# Point mutations in a minibinder against a Phocaeicola vulgatus lipoprotein

## The target and its site

The target was a lipoprotein from Phocaeicola vulgatus, possibly a single domain of the full protein. Its binding site was built mostly from β-strands and the loops between them, with aromatic and aliphatic side chains set among polar ones.

Target sequence: MATTLSGGKEFFILFDRDFKEIKRFGNHPVRGMTTEANDFMQLQGEMVSYKNSFYFASRFFGYLCRYDISDEEDVTLKWEKMLVEPVCNVYEANLARKKNNLDGFYGLTANDKYVFVTYSGELCYKAFENYSACTPKTLLGFSIDGELVGKYALEHQSMSVLLSQYTPQLYLLNCESECNVEIFEMDDILKAKL

Starting binder, 84 residues: MKARRVDLRKDPDSPEVKRIRAEFAERAEQMQEEKQAIAEALKEALGAERATVRENPIRVDLADGTRYFVFERSYELIRKLARA

Backbone model:
């Protein structure tokens, strides 16, 4: 899976096992973009594959989406979300966030039932002088069908989130202490939705 | 929602700490290997004779100044095995 395609109509490119292009797909997360938006920093995000599903979570905009890919020829948008409208200028080959844009997602993890992200929602200009100011304090969980299953305030800022492959646990890397991991039991997460 | 905190340095030999370290290390290793392969694949898809793979950040530069970046890497790539 490739990342953003500046100069293209589609936002994503699909490769096969031998890294040959199969097709291009996906809408740009910012409306009004043409085939010429080249500002790579503004369109970065996390990407995760799980079986036939592909997820993307934008770093600087609140865009999150799921595609399903069948037989490498059929790419289907299952759902997409824009938590808040992007505040930016789209100007020829450039995309520029305005200072009052809200930062998006830092971490993304998925399994057969859930998608979890760490979300910022902070004004992006705060990072100009304090690099960590926009690091997320919110964990969001969705079902694979895009239904919100939980929104949680984190005690500590976290950049990375990982669903364990071996246990019913979710790991968060704590930004405040070297080598600290916060472990949540999935049963506790699902019970706390109220 | 209640979380338990683990300091990976305090008990490095415990099975729990070893598993957590291994899961993150596996993701980081996969991410690094795939990043370079994706950049080369992009170069081919965009026209290899007019493209250059660069680092810091990993990207594909075209002769006309257009740049395609491989900043974000899935811990797993979406790939369909095209096997007949």
């Amino acid at each position: 899976m490739a990342t953003t395609l500046s100069g293209g109509k589609e936002f994503f490119i699909l490769f096969d096992r031998d890294f040959k292009e199969i097709k291009r797909f996906g809408n740009h997360p910012v409306r009004g973009m043409t085939t010429e938006a080249n500002d790579f920093m503004q369109l970065q995000g996390e990407m995760v594959s799980y079986k036939n599903s592909f997820y993307f979570a934008s770093r600087f905009f609140g865009y999150l989406c799921r595609y399903d890919i069948s037989d490498e020829e059929d790419v289907t948008l299952k759902w997409e979300k824009m938590l808040v409208e992007p505040v930016c200028n789209v100007y020829e080959a450039n995309l520029a966030r305005k200072k009052n844009n809200l930062d998006g997602f830092y971490g993304l993890t998925a399994n057969d039932k859930y998608v979890f992200v760490t979300y910022s929602g902070e004004l992006c200009y705060k990072a100009f002088e304090n690099y960590s100011a926009c690091t997320p304090k919110t964990l969001l969980g969705f079902s694979i069908d895009g239904e919100l299953v939980g929104k949680y305030a984190l005690e500590h800022q976290s950049m990375s989130v990982l669903l364990s492959q071996y246990t019913p646990q979710l790991y968060l890397l704590n930004c405040e202490s070297e080598c600290n991991v916060e472990i949540f039991e999935m049963d506790d997460i699902l019970k706390a939705k109220l | 929602m209640k979380a338990r905190r683990v300091d990976l340095r305090k008990d490095p030999d415990s099975p729990e700490v070893k598993r957590i370290r291994a899961e993150f290390a596996e993701r980081a290793e996969q991410m690094q290997e795939e990043k370079q392969a994706i950049a080369e694949a992009l170069k081919e898809a965009l026209g290899a004779e007019r493209a250059t793979v660069r680092e810091n950040p990993i990207r594909v530069d075209l002769a006309d100044g257009t740049r395609y970046f491989v900043f974000e890497r899935s811990y797993e790539l979406i790939r369909k095995l095209a096997r007949a």

In the starting model, the binder's first strand paired with the target's backbone around Val181 and Ile183. Its first helix ran past target Tyr171 and Leu162 toward Phe15 and Phe19, and residues near the start of its second helix met target Phe40 and Met47.

Every structure and outcome here came from prediction, with nothing measured in the laboratory. Each mutant was compared with the parent sequence, meaning the best design up to that point.

## E76W

Glu76, in the binder's second helix, had no steady contact with the target. With tryptophan in its place, predicted binding was essentially unchanged. The indole packed on target Gln44 and the binder shifted, gaining some contacts while its Ala37 left target Phe19. The mutation was not kept.

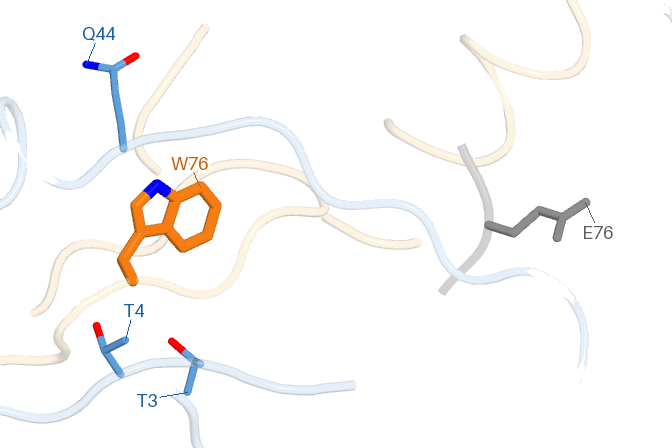
E76W near target Thr3, Thr4 and Gln44, with the old binder laid onto the new pose; in the close-ups, the old side chain is gray, the new one orange and target residues blue. These views use one predicted model apiece and draw its polar contacts as dashes; the text follows the consensus of the predictions, so the two can differ.

## E76Y

The same free glutamate was changed to tyrosine, and the mutant scored about level with the parent sequence. Tyr76 found no stable partner. In a shifted pose, binder Arg73 hydrogen-bonded to the backbone of target Met47, while binder Ala37 again left target Phe19.

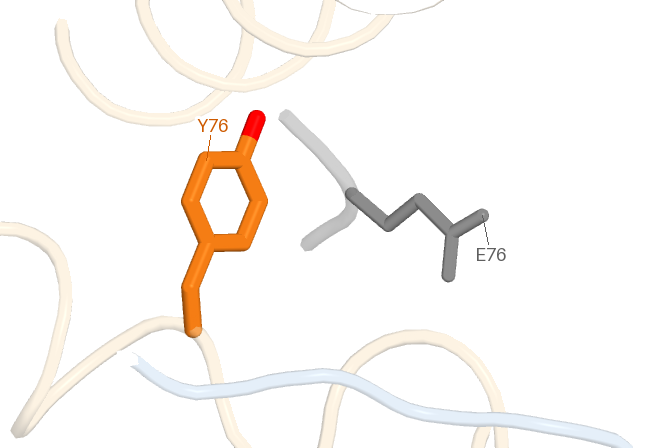
E76Y, with the old binder laid onto the new pose and no target residue close enough to draw.

## R73F

Binder Arg73, early in the second helix, only grazed target Glu46 and Met47. Phenylalanine here made little difference to predicted affinity. The ring settled on target Met1 as the pose moved, but this hydrophobic contact brought no net gain, and arginine was retained.

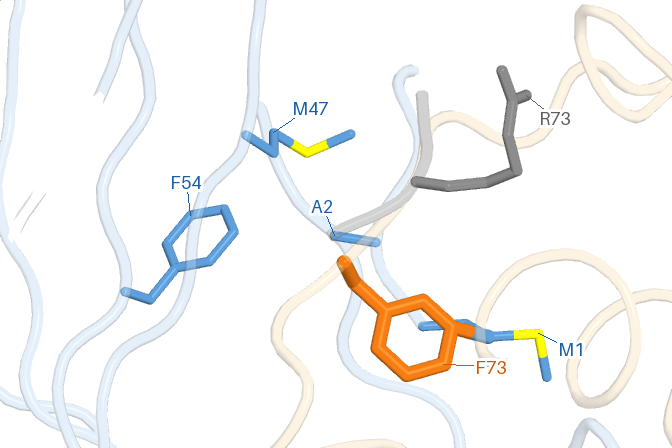
R73F with target Met1, Ala2, Met47 and Phe54, the old binder overlaid on the new pose.

## F24K

Phe24, in the binder's first helix, rested on target Leu162, Tyr171 and Leu173. Its replacement by lysine was computed to be unfavorable. The mutant could not be placed on the target with confidence, so its contacts could not be read. Trading an aromatic ring for a flexible, charged chain probably suited this hydrophobic patch poorly.

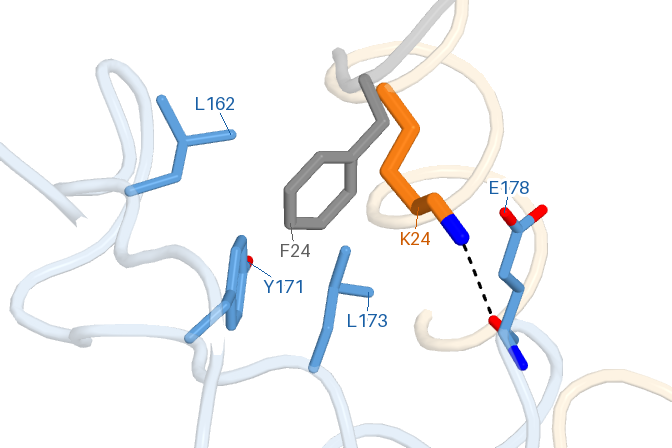
F24K with target Leu162, Tyr171, Leu173 and Glu178.

## F69L

Phe69, on the binder's fourth strand, packed against target Phe40. The leucine mutant was about as good a predicted binder as the parent sequence. In a shifted pose, Leu69 still touched target Phe40 and also reached Leu5 and Gln44, suggesting that this contact did not require an aromatic ring. The parent stayed as it was.

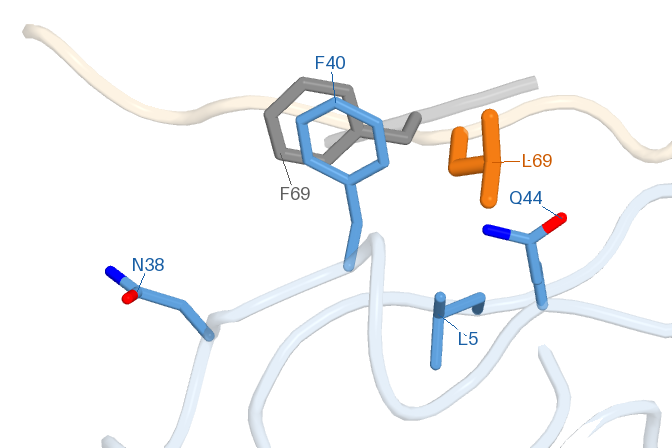
F69L among target Leu5, Asn38, Phe40 and Gln44.

## F71H

Binder Phe71, in the loop before the second helix, lay against target Phe40, Met41 and Gln44. Histidine left predicted binding about the same. As the binder moved, His71 packed on target Gln44 and Met47 and hydrogen-bonded to the Gly45 backbone. These contacts may have offset the lost ones, and the mutation was not adopted.

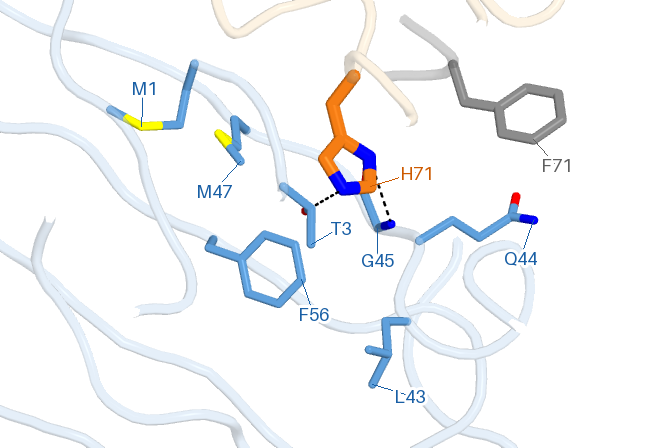
F71H near target Gln44, Gly45 and Met47, with the old binder superposed on the new pose.

## E72Q

Glu72, in the same binder loop, had no lasting target contact. Substituting glutamine had no clear effect on predicted affinity. Gln72 also went unpartnered, although the pose shifted and binder Arg5 formed a salt bridge with target Glu176. Removing the charge at this side-chain length offered no evident advantage.

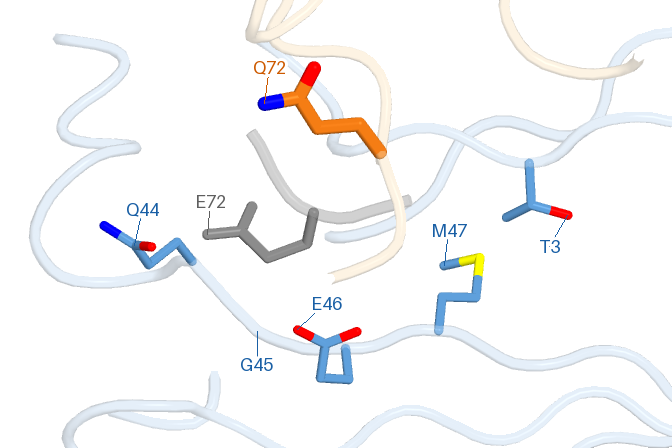
E72Q beside target Gln44, Gly45, Glu46 and Met47.

## E76S

Binder Glu76, which lacked a steady partner, was shortened to serine. Predicted binding was unchanged. The pose shifted, but Ser76 stayed out of regular contact. With tryptophan, tyrosine and serine all neutral, position 76 appeared to contribute little.

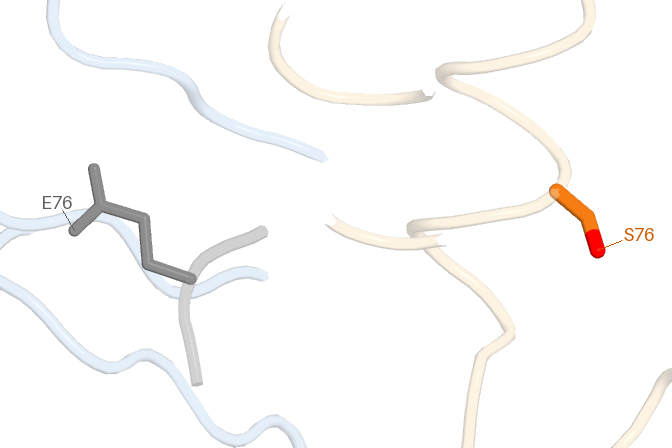
E76S, with the old binder overlaid on the new pose and no target residue near enough to show.

## R27F

Arg27, in the binder's first helix, packed against target Leu162. The phenylalanine mutant was a poorer predicted binder. Phe27 touched the same leucine in a shifted pose, so the contacts did not explain the loss. The rigid ring may have fitted less easily than the flexible arginine.

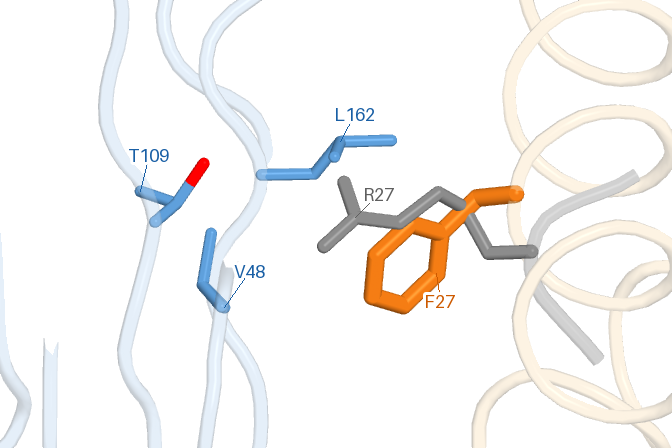
R27F with target Val48, Thr109 and Leu162.

## E72S

Binder Glu72, the loop residue without a steady contact, was changed to serine. Predicted affinity increased, and this mutant became the parent sequence.

Ser72 hydrogen-bonded to target Glu46. The pose shifted, and the backbone of binder Arg73 bonded to Glu46 too. Farther off, binder Ile38 met target Thr3, and binder Glu44 met target Lys20. Since glutamine had not helped, relief of charge repulsion was unlikely to be the whole explanation. A short hydroxyl side chain probably let the loop settle against the target's glutamate.

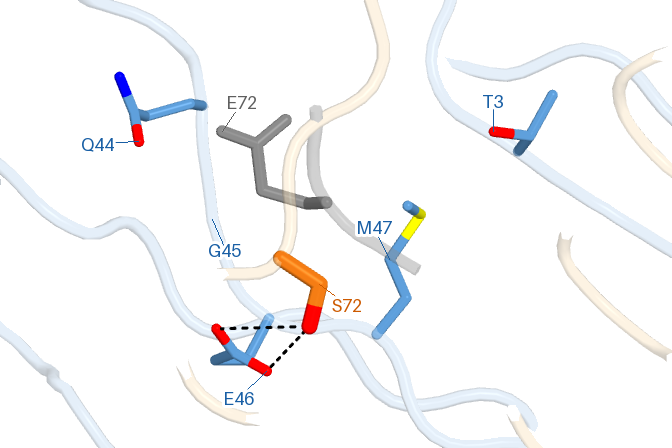
E72S beside target Gln44, Gly45, Glu46 and Met47.

## S74F

In the new parent sequence, Ser74 of the binder's second helix hydrogen-bonded to target Ser160 and, through its backbone, to target Glu46. Phenylalanine at this position reduced predicted binding. Phe74 held no steady contact, and the shifted binder also lost interactions with target Tyr166 and Lys20. A bulky side chain probably could not take the serine's place in this close polar contact.

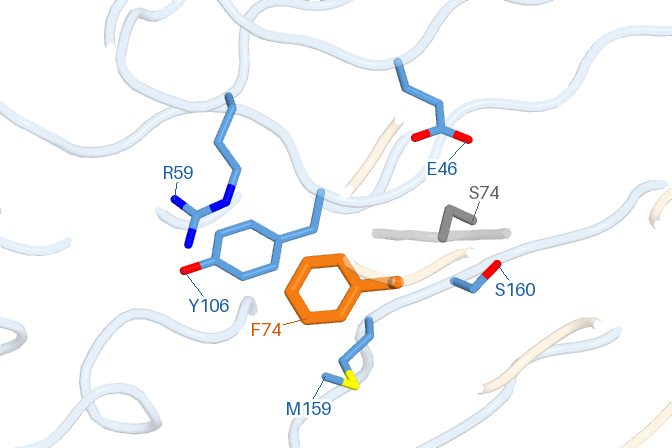
S74F with target Glu46, Arg59, Tyr106, Met159 and Ser160.

## I38F

Ile38, in the binder's first helix, packed on target Met1 and Thr3. The phenylalanine mutant scored below the parent sequence. Its ring lay on target Phe19 instead, and as the binder moved, its Ala37 lost target Met1 and its Leu42 lost target Phe15. The larger residue seemed to unseat this stretch of helix, despite some packing gained elsewhere.

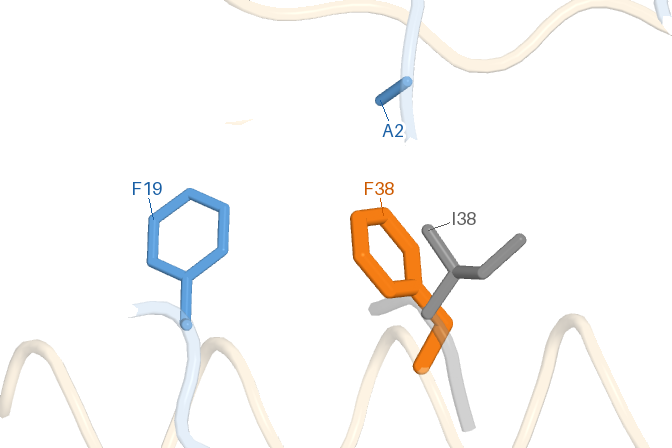
I38F near target Ala2 and Phe19, with the old binder laid onto the new pose.

## L8H

Binder Leu8, just past the first strand, made a backbone hydrogen bond with target Cys179 and packed on Cys179 and Val181. With histidine, predicted affinity decreased. His8 hydrogen-bonded to the target's Cys179 backbone but lost the packing, and binder Arg9 also came away from that cysteine. The polar ring was probably a poor substitute for leucine on this nonpolar surface.

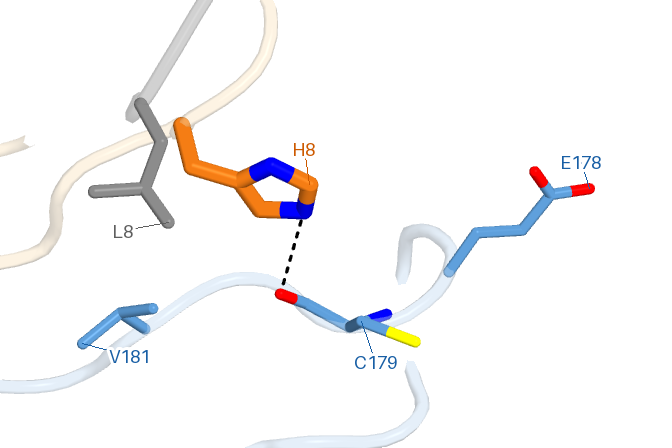
L8H with target Glu178, Cys179 and Val181.

## A41P

Ala41, in the binder's first helix, sat against target Phe15 and Phe19. Proline was computed to be unfavorable there. Pro41 only brushed target Phe19, and binder Ala37 and Ile38 lost contacts, although binder Leu42 gained one. Proline cannot donate the backbone hydrogen bond that a helix needs, so local distortion was a likely cause.

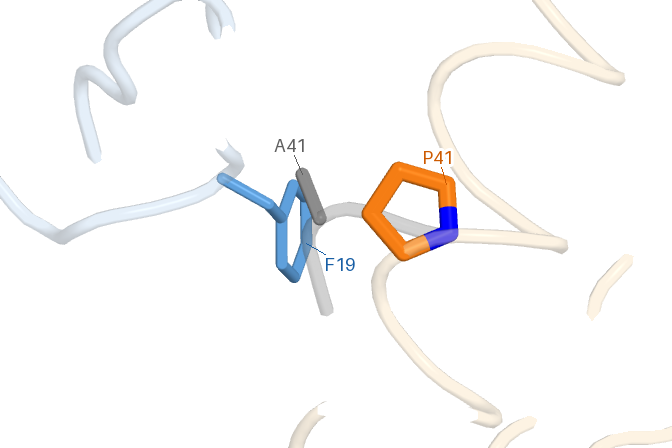
A41P beside target Phe19, with the old binder superposed on the new pose.

## I78Y

Ile78, in the binder's second helix, made only glancing contact with target Leu173. The tyrosine mutant was a far better predicted binder and replaced the parent sequence, carrying E72S with it.

Tyr78 packed on target Leu162 and Leu173 and hydrogen-bonded to the backbone of target Val161. Tyrosine's two features probably worked together: the ring covered hydrophobic surface that isoleucine had hardly reached, while the hydroxyl found a backbone partner. The gain came even though binder Phe71 left target Met41 and Gln44, and binder Glu44 left target Lys20, which suggested that those contacts were dispensable.

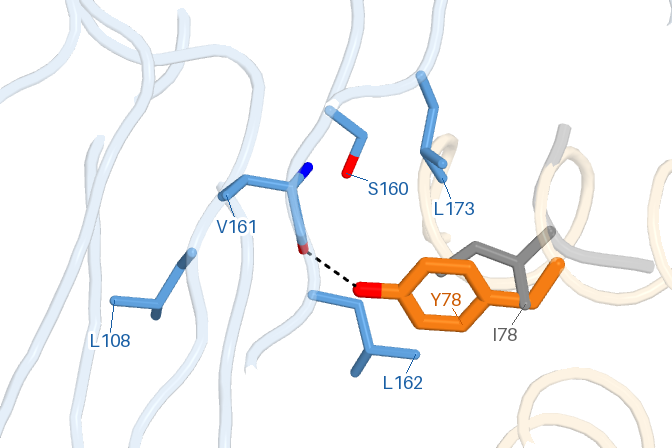
I78Y with target Leu108, Ser160, Val161, Leu162 and Leu173.

## E23D

Glu23, in the binder's first helix, hydrogen-bonded to target Ser164 and the Gln165 backbone, and packed on Ser164 and Tyr166. Shortening it to aspartate left predicted binding unchanged. Asp23 preserved these interactions and added packing and a hydrogen bond with target Tyr171, while binder Ser74 lost a bond to target Glu46. Either carboxylate appeared to suit the target's loop, and glutamate stayed.

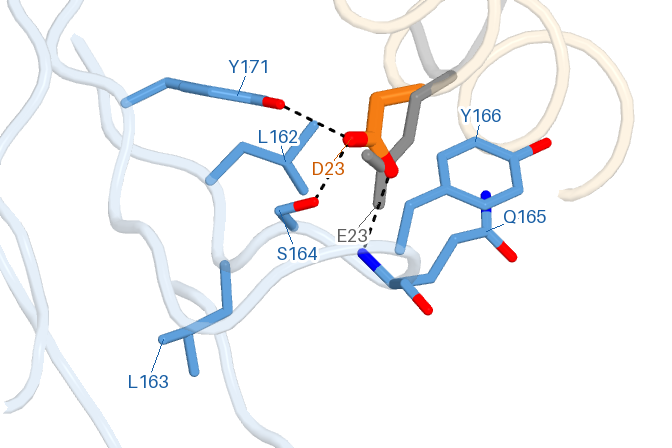
E23D with target Ser164, Gln165, Tyr166 and Tyr171.

## D7S

Asp7, on the binder's first strand, scarcely touched target Cys179 and Asn180. The serine mutant scored far below the parent sequence. Ser7 was just as marginal a contact, so the local interactions did not account for so large a drop. Binder Leu42 and Ala45 lost target Phe15 elsewhere. The aspartate might have supported the binder's own structure, but that remained conjecture.

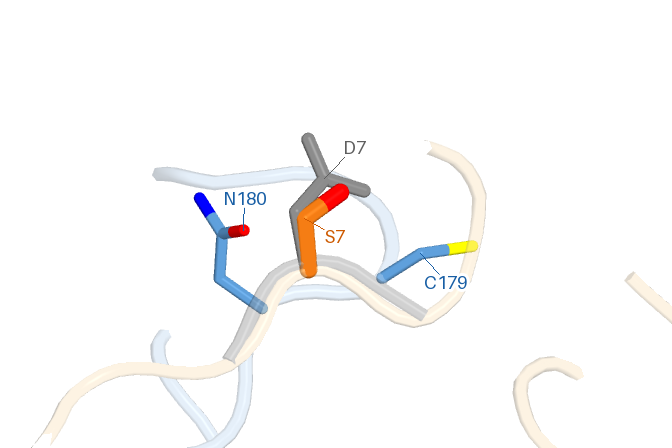
D7S beside target Cys179 and Asn180.

## S74R

Binder Ser74 hydrogen-bonded to target Glu46 and Ser160, with a further backbone bond to Glu46. When it became arginine, predicted binding was reduced. Arg74 formed no steady contact, despite the nearby negative charge. Binder Ser72 also lost its bond to target Glu46, and binder Arg73 left target Met159. Since phenylalanine had also been unfavorable, the position probably needed a small side chain.

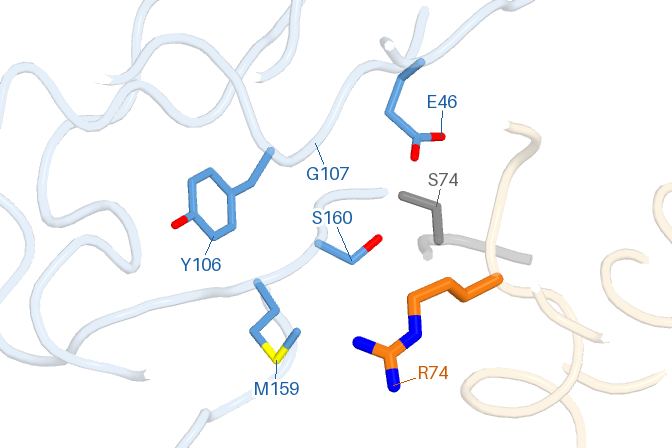
S74R with target Glu46, Tyr106, Gly107, Met159 and Ser160.

## The final design

The best design combined E72S and I78Y. It was a far better predicted binder than the starting sequence, and its interface was modelled with confidence.

Final sequence: MKARRVDLRKDPDSPEVKRIRAEFAERAEQMQEEKQAIAEALKEALGAERATVRENPIRVDLADGTRYFVFSRSYELYRKLARA

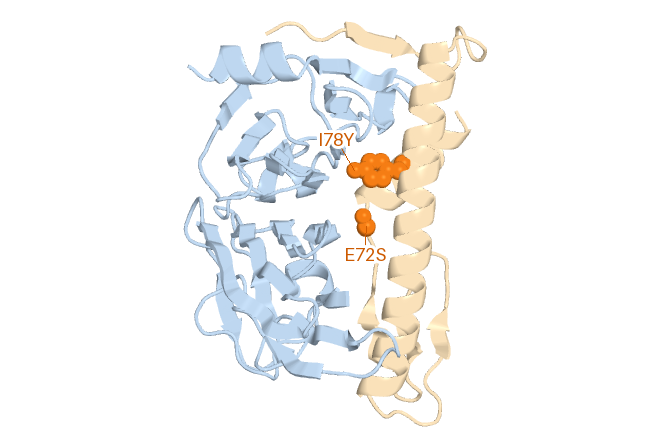
The whole final complex, with the target pale blue, the binder pale orange and the side chains that differ from the start as orange spheres.

## What this target wants from a binder

The predictions favored aromatic cover of the target's hydrophobic patch around Leu162, Tyr171 and Leu173. Binder Phe24 and Tyr78 supplied it, with the tyrosine also bonding to the target's Val161 backbone. Next to this patch, binder Arg4, Val6 and Leu8 paired with the backbone of target Ile183, Val181 and Cys179, and leucine was preferred to histidine at position 8.

Near target Glu46 and Ser160, the models favored small hydrogen-bonding residues, namely serine at binder positions 72 and 74. Either glutamate or aspartate at binder position 23 served the target's loop from Ser164 to Tyr166. Along the binder's first helix, Ile38 suited target Met1 and Thr3, and the compact Ala41 suited target Phe15 and Phe19.

Binder positions 69, 71, 73 and 76 tolerated the substitutions tried in the starting design. The predictions argued against lysine at 24, bulky residues at 74, phenylalanine at 27 or 38, and proline at 41. They also strongly favored keeping Asp7 over serine, even though it hardly met the target.